Swapping residues in an antibody against a spore coat protein U/FanG domain

The target is a spore coat protein U/FanG domain-containing protein, whose residues carry no prefix: MCAASSAGAQSFAYSGNATLGVRVVIANLCSAGSAGAGSTAIAFGKLDFGTHASLSSALSGRGGAGQAGIRVQCAVGVPYRVVLGAGDNDAGPQRRLKGPSGAFVRYGLYSDASLSRPWTEAAPVARAGTGAEEVIPVYAAIEPQATPAAGVYRDTVKVTIQW

The starting antibody Fv has heavy (H:) and light (L:) chains, each numbered sequentially: VH: QVQLVESGGGVVQPGRSLRLSCAASGFTVSKYNMHWIRQSPGKGLEWVAIINARFNVQYYADSVKGRFTISRDNSKNTLYLQMNSLRAEDTAVYYCAKDLGTGKDSAPYFDVWGQGTTVTVSS VL: DIQMTQSPSTLSTSVGDRVTITCRASQSIEDYLAWYQQKPGKAPKLLIYKASTLQSGVPSRFSGSGSGTEFTLTISSLQPDDFATYYCQQSSGDVTFGQGTKLEIK

Folding the sequences together gives this model.
Amino acid sequence: MCAASSAGAQSFAYSGNATLGVRVVIANLCSAGSAGAGSTAIAFGKLDFGTHASLSSALSGRGGAGQAGIRVQCAVGVPYRVVLGAGDNDAGPQRRLKGPSGAFVRYGLYSDASLSRPWTEAAPVARAGTGAEEVIPVYAAIEPQATPAAGVYRDTVKVTIQW
Amino acid sequence: QVQLVESGGGVVQPGRSLRLSCAASGFTVSKYNMHWIRQSPGKGLEWVAIINARFNVQYYADSVKGRFTISRDNSKNTLYLQMNSLRAEDTAVYYCAKDLGTGKDSAPYFDVWGQGTTVTVSS
Amino acid sequence: DIQMTQSPSTLSTSVGDRVTITCRASQSIEDYLAWYQQKPGKAPKLLIYKASTLQSGVPSRFSGSGSGTEFTLTISSLQPDDFATYYCQQSSGDVTFGQGTKLEIK
Repeated sequence: MCAASSAGAQSFAYSGNATLGVRVVIANLCSAGSAGAGSTAIAFGKLDFGTHASLSSALSGRGGAGQAGIRVQCAVGVPYRVVLGAGDNDAGPQRRLKGPSGAFVRYGLYSDASLSRPWTEAAPVARAGTGAEEVIPVYAAIEPQATPAAGVYRDTVKVTIQW
Repeated sequence: QVQLVESGGGVVQPGRSLRLSCAASGFTVSKYNMHWIRQSPGKGLEWVAIINARFNVQYYADSVKGRFTISRDNSKNTLYLQMNSLRAEDTAVYYCAKDLGTGKDSAPYFDVWGQGTTVTVSS
Repeated sequence: DIQMTQSPSTLSTSVGDRVTITCRASQSIEDYLAWYQQKPGKAPKLLIYKASTLQSGVPSRFSGSGSGTEFTLTISSLQPDDFATYYCQQSSGDVTFGQGTKLEIK
């Protein structure tokens, strides 16, 4: 078995059979998420607000700064858009985290640090490809609200990349 | 007349703390997004922190997250920056700034700045 | 991180000249761009926001244009008061500033 591929870091000083793979990828398209081709689910990781005793104070979160971020690679100059869905637990336009016994925590997603631009299906983020992988930050907030029952509160938001 | 005045800068050793103040007049601090921005010869203008008026949440630049805390005292109409575990690279002039922020298509644009306060972190 | 690159870094020019300063973003920022003027020992002053909107009280000889990745600040007829350093700032996600363009008297 030839180990000249990415399967291992191996030195070949003595070999009967070896191949040199030469490859060029012409990317006039976009790619997103993990390196796995043909994946039906693109996972950008988890935006975690952390563990808290109450929601009497606001919480903030941010993806793409040492946590999960939206990863996109498009050819230079190719316009694309990043759309965030409402999540699995929304109440109309309001995104919610779902916890034990059907309790909810309201939260928001935004495209800017000032939290002035809600990131919704109607307000996608427009970018142009650079040829390299870009990590697009997601800003998130939980405003003060009644503290629900203890437990883990989760939501899943679909990310759609259009070009 | 709208004004921001920073104070609390000085010379400190690495690992120490400082608290900056930004006194506002002519407008109510709690009604606007308020920011700290710093300027150094090496890095130029660098955004540091925001306290959001609507949601009352804070964001920080990665370089200061976990060490700096932005806050405000509404009774004194004053913005603060608590700076802990100071490093040499935190040496800069620190400005507080008011966000222009208008409507749904707003983004941070800084229409009022203070004159700045100098922080020097050196051995 | 969206990097903002200004050119030129320094411009020597004369009163009455038309001045153009360029700011390029490392990726599209749509029109979420501002221009600031800073004089020595002073804080920056907002000139233009949203790429082309003139801030109240700023002389009409200042104008801004561009969208996407390339933006310009133009001073149509330079006045003595305009010798300063100029910064662009993007706010499409995080906030980042250009390195500045110093405008000097020749």

All structures and binding effects here are computed predictions, not experimental findings.

Q: Does H:D99H/L:S28V/L:Y32W gain or lose affinity? In the starting design, our first reference, H:D99 hydrogen-bonds to S114, while L:S28 rests against R127 and L:Y32 against R117.

A: It loses predicted affinity, so the reference stays. The variant has no reliable modelled pose to explain why.

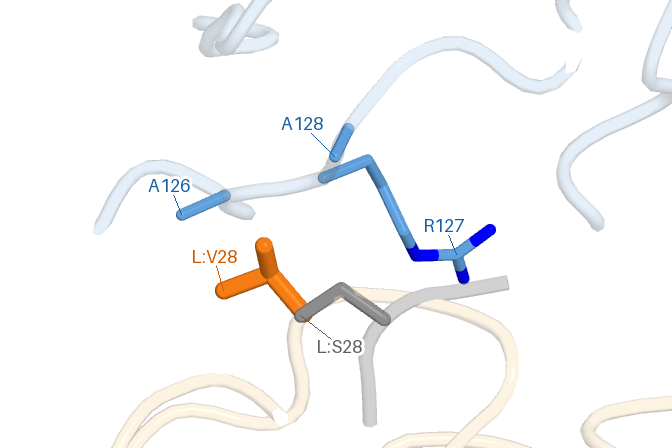
L:S28V near A126, R127 and A128, with the old side chain gray, the new one orange and target residues blue. Each close-up shows one of several predicted models, with close polar atoms joined by dashes; the discussion ignores those that don't recur across predictions.

Q: Does L:Q27M/L:Y32F/L:G93L outperform the reference? L:Q27 touches R127, L:Y32 touches R117, and L:G93 shares a backbone hydrogen bond with A113.

A: No, it is predicted to underperform. Its placement is too uncertain to reveal new contacts.

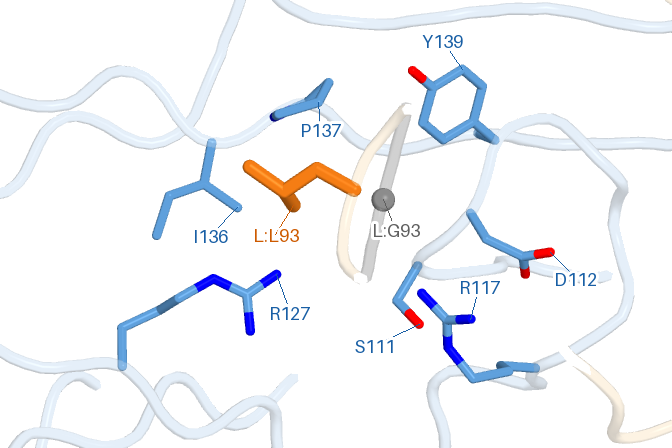
L:G93L with S111, R117, R127 and P137.

Q: Is H:F55W/H:V57I likely to hurt the interaction? In CDR-H2, H:F55 lies against Y110, L115 and E143, and H:V57 against A58, L59 and S60.

A: No, it is predicted to help, and becomes the reference. H:W55 covers A58, A141, E143 and P144, while H:I57 meets A58, L115 and A141. The larger side chains probably fit this mostly nonpolar patch better, offsetting lost hydrogen bonds to S60 and G61. Nearby, H:N52 moves its hydrogen bond from the backbone of S114 to that of A113.

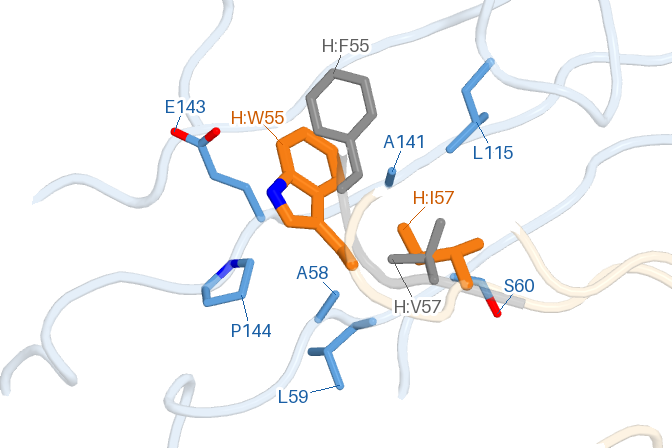
H:F55W/H:V57I with A58, L115, A141, E143 and P144.

Q: Is H:W55L/H:D99S tolerated without loss of affinity? This step replaces the new tryptophan and a CDR-H3 aspartate that now only grazes S114.

A: No, predicted affinity falls sharply. No dependable pose emerges, though losing the broad ring is a plausible cause.

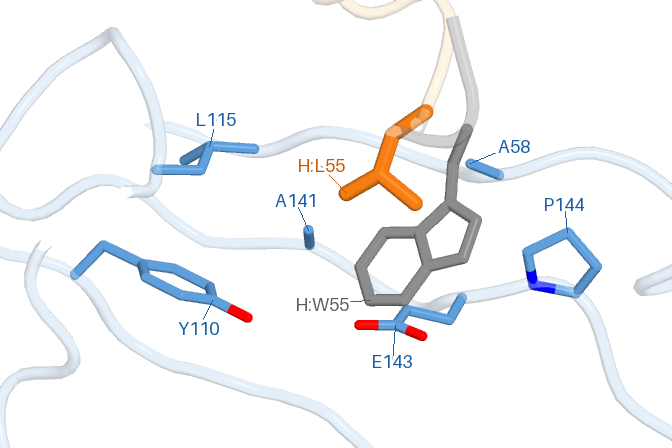
H:W55L with A58, A141, E143 and P144.

Q: Say we make H:W55L/H:K104Y, pairing that leucine with a swap at a CDR-H3 lysine that brushes S116. Gain, loss, or no real change?

A: A large predicted loss. The geometry is again uncertain, but suspicion falls on the shared swap, H:W55L.

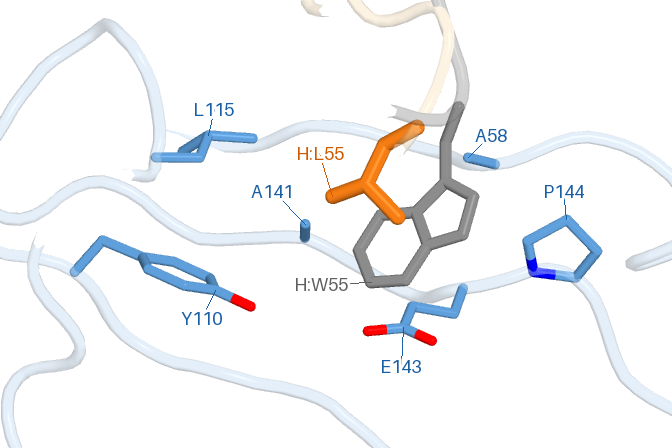
H:W55L amid Y110, L115, E143 and P144.

Q: Does H:W55L/L:G93S gain or lose affinity? The tryptophan's partner here is a CDR-L3 glycine that lightly touches S111, D112, A113 and R117.

A: It loses predicted affinity. H:L55 keeps only E143. L:S93 bonds backbone to backbone with A113 and touches P137, and H:R54 gains a salt bridge to E143, apparently without making up for the lost packing. The reference keeps H:W55.

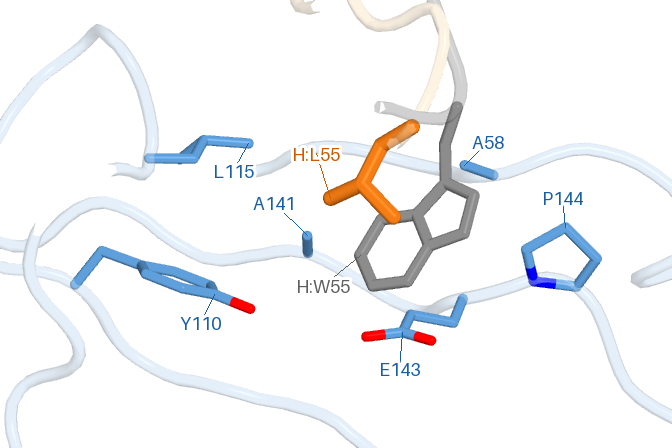
H:W55L beside A58, L115, A141 and E143.

Q: Does H:N33R/H:D99E outperform the reference? Both original residues, in CDR-H1 and CDR-H3, just skim S114.

A: No, it underperforms in the prediction. Both new side chains hydrogen-bond to S114, and H:R33 also reaches S116, but L:Q27 loses A128 and H:Y59 loses R62. Longer side chains here may unsettle the fit elsewhere.

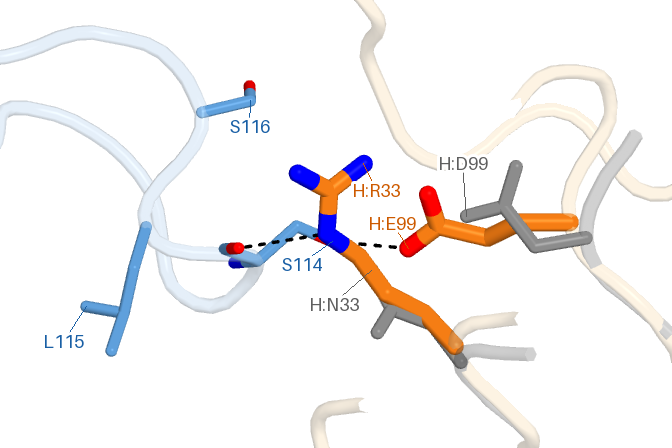
H:N33R/H:D99E with S114, L115 and S116.

Q: Is H:R54K/L:S28D/L:G93Y likely to hurt? H:R54 hydrogen-bonds to the backbone of L115, L:S28 grazes A126, and L:G93 sits loosely by S111, D112, A113 and R117.

A: No, it is expected to help, and all three swaps join the reference. L:Y93 nestles against S111, R117 and V125 and hydrogen-bonds to the backbone of A126, while L:E30 gains a salt bridge to R117. H:K54 makes little contact and L:D28 none that lasts. The tyrosine plausibly fills space that glycine leaves empty, though its effect is not isolated.

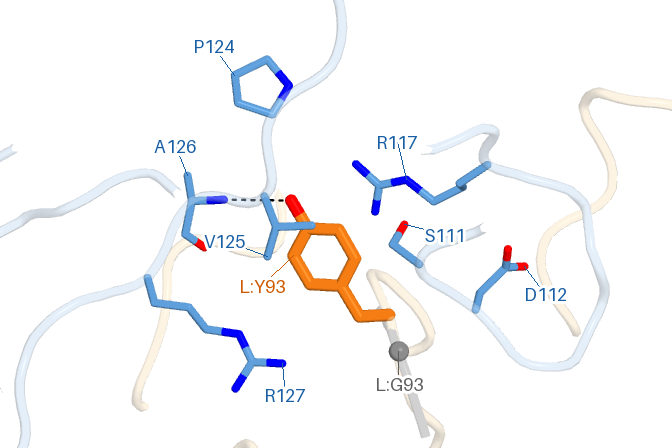
L:G93Y with S111, R117, V125 and A126.

Q: Is H:N33S/H:I50L tolerated without loss of affinity? H:N33 brushes S114, and H:I50 in CDR-H2 presses against A113 and S114.

A: No, modelled affinity drops. H:S33 has no stable contact, H:L50 keeps only S114, and H:N52 loses its bond to A113. The fit around this target loop seems sensitive to side-chain shape.

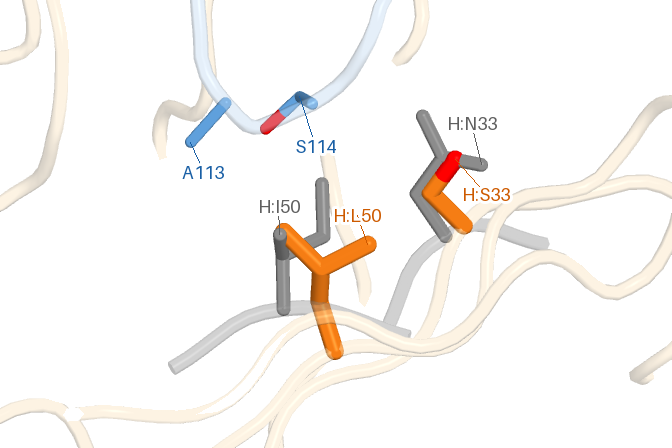
H:N33S/H:I50L with A113 and S114.

Q: Say we put H:S106I/H:P108Y into CDR-H3, where both residues skim S114 and H:S106 also skims S116. Gain, loss, or no real change?

A: A large predicted loss. There may be no room for such bulk, but without a trustworthy pose that remains a guess.

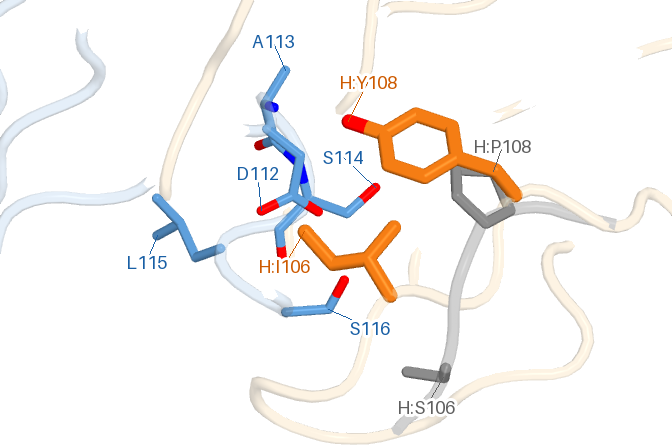
H:S106I/H:P108Y overlaid on the reference pose, near A113, S114 and S116.

Q: Does H:Y59H/L:Y32L gain or lose affinity? H:Y59 in CDR-H2 contacts S60, R62, A113, L115 and Y139 and hydrogen-bonds to the backbones of G61 and A140. L:Y32 in CDR-L1 leans on R117.

A: It loses a great deal of predicted affinity and cannot be placed reliably. The smaller replacements probably cannot reproduce the tyrosines' contacts.

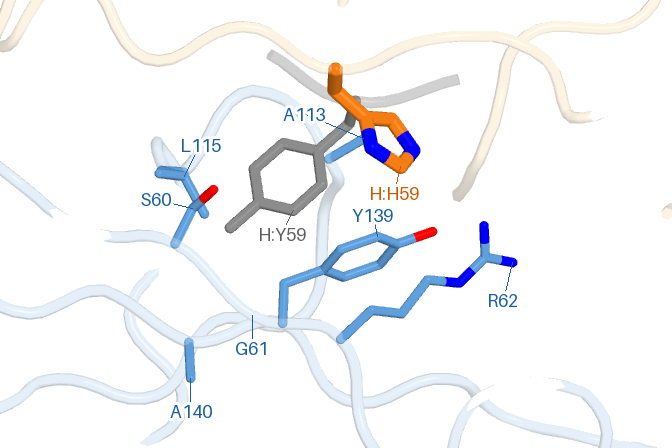
H:Y59H with S60, G61, L115, Y139 and A140.

Q: Does H:N52Q/H:K54D outperform the reference? In CDR-H2, H:N52 bonds to the backbone of A113 and touches S114 and L115, while H:K54 grazes Y110 and L115.

A: No, it is predicted to fall far short. H:Q52 bonds to the backbone of L115 instead, H:D54 finds no steady partner, and the pose shifts, with H:Y59 losing its bond to A140. The longer amide or the reversed charge could be responsible.

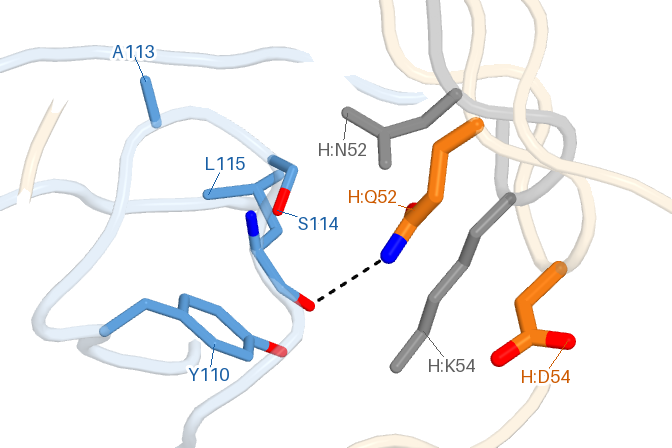
H:N52Q/H:K54D with Y110, A113, S114 and L115.

Q: Is H:I50V/H:D99R/L:Y93F likely to hurt? H:I50 contacts A113 and S114, and H:D99 brushes S114. L:Y93 touches S111, R117 and V125 and bonds to A126.

A: Yes, it is predicted to hurt badly. Phenylalanine lacks tyrosine's hydroxyl, valine is smaller and arginine reverses a charge, but no clear pose shows which matters.

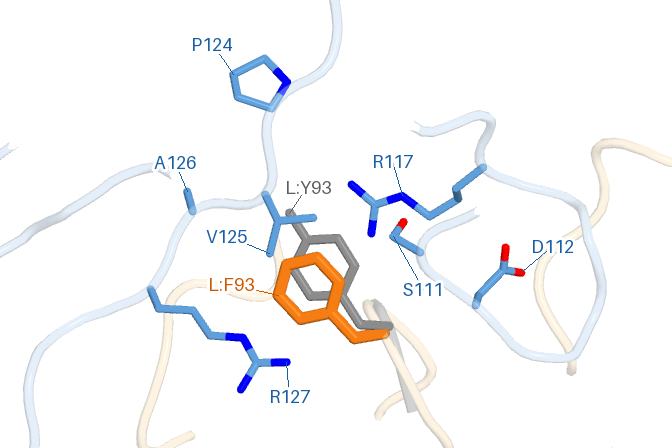
L:Y93F overlaid on the reference pose, near S111, R117, V125 and A126.

Q: Is H:N52L/H:Y59E/L:Y32F tolerated without loss of affinity? H:N52 bonds to the target backbone at A113 and H:Y59 at G61 and A140, while L:Y32 rests on R117.

A: No, computed affinity drops steeply. H:L52 still touches S114 and L115 but has no hydrogen bond, H:E59 offers only a bond to S60, and L:F32 keeps R117. The damage probably comes from the heavy chain's lost ring and hydrogen bonds.

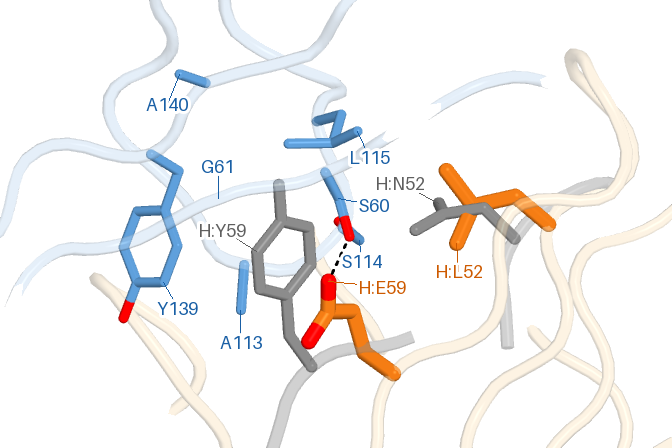
H:N52L/H:Y59E with S60, G61, A113, L115 and A140.

Q: Say we make H:Q58E/H:P108G, where H:Q58 in CDR-H2 grazes S60 and H:P108 in CDR-H3 grazes S114. Gain, loss, or no real change?

A: A predicted gain, and both swaps are kept. H:E58 hydrogen-bonds to S60 through its own backbone, so that contact does not explain a preference for glutamate. H:G108 still hardly meets S114. Elsewhere, H:K54 settles against L115 and H:K104 against R117. Glycine's flexibility may let its loop adjust, but neither swap is tested alone.

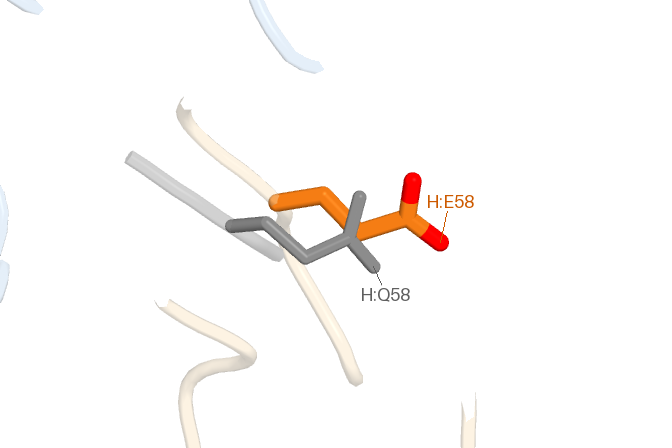
H:Q58E, with no target residue close enough to be drawn.

The best design, predicted to bind far better than the start, carries H:R54K/H:F55W/H:V57I/H:Q58E/H:P108G/L:S28D/L:G93Y: VH: QVQLVESGGGVVQPGRSLRLSCAASGFTVSKYNMHWIRQSPGKGLEWVAIINAKWNIEYYADSVKGRFTISRDNSKNTLYLQMNSLRAEDTAVYYCAKDLGTGKDSAGYFDVWGQGTTVTVSS VL: DIQMTQSPSTLSTSVGDRVTITCRASQDIEDYLAWYQQKPGKAPKLLIYKASTLQSGVPSRFSGSGSGTEFTLTISSLQPDDFATYYCQQSSYDVTFGQGTKLEIK

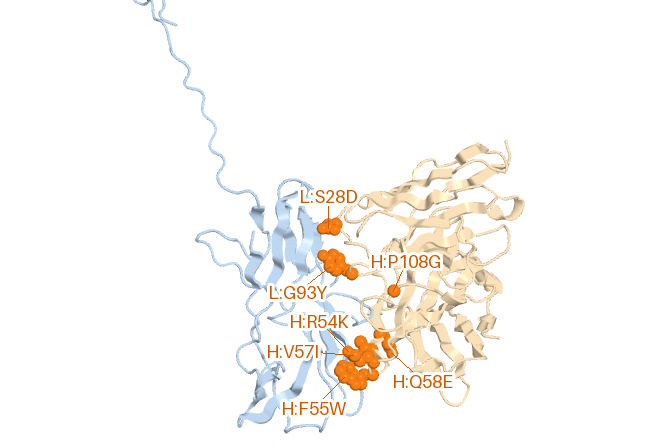
The final complex, with the target pale blue, the binder pale orange and side chains that differ from the start as orange spheres.

The predictions favor a CDR-H2 with large hydrophobic side chains, H:W55 and H:I57, over the patch formed by A58, L115, A141 and P144. They also favor side chains that both pack and reach the target's backbone: H:Y59 at G61 and A140, and the short amide of H:N52 at A113, with H:I50 alongside at S114.

On the light chain, the favored design places tyrosine at L:Y93, which ends up against V125, R127, I136 and P137, and keeps L:Y32 on R117. Acidic residues meet the target's arginines, with L:D28 and L:E30 at R127 and H:D62 at R62.

The predictions argue against shrinking H:W55 or H:Y59, replacing H:N52 or H:D99, and adding bulk around S114. Every step combines swaps, so each of these single-position lessons is an inference.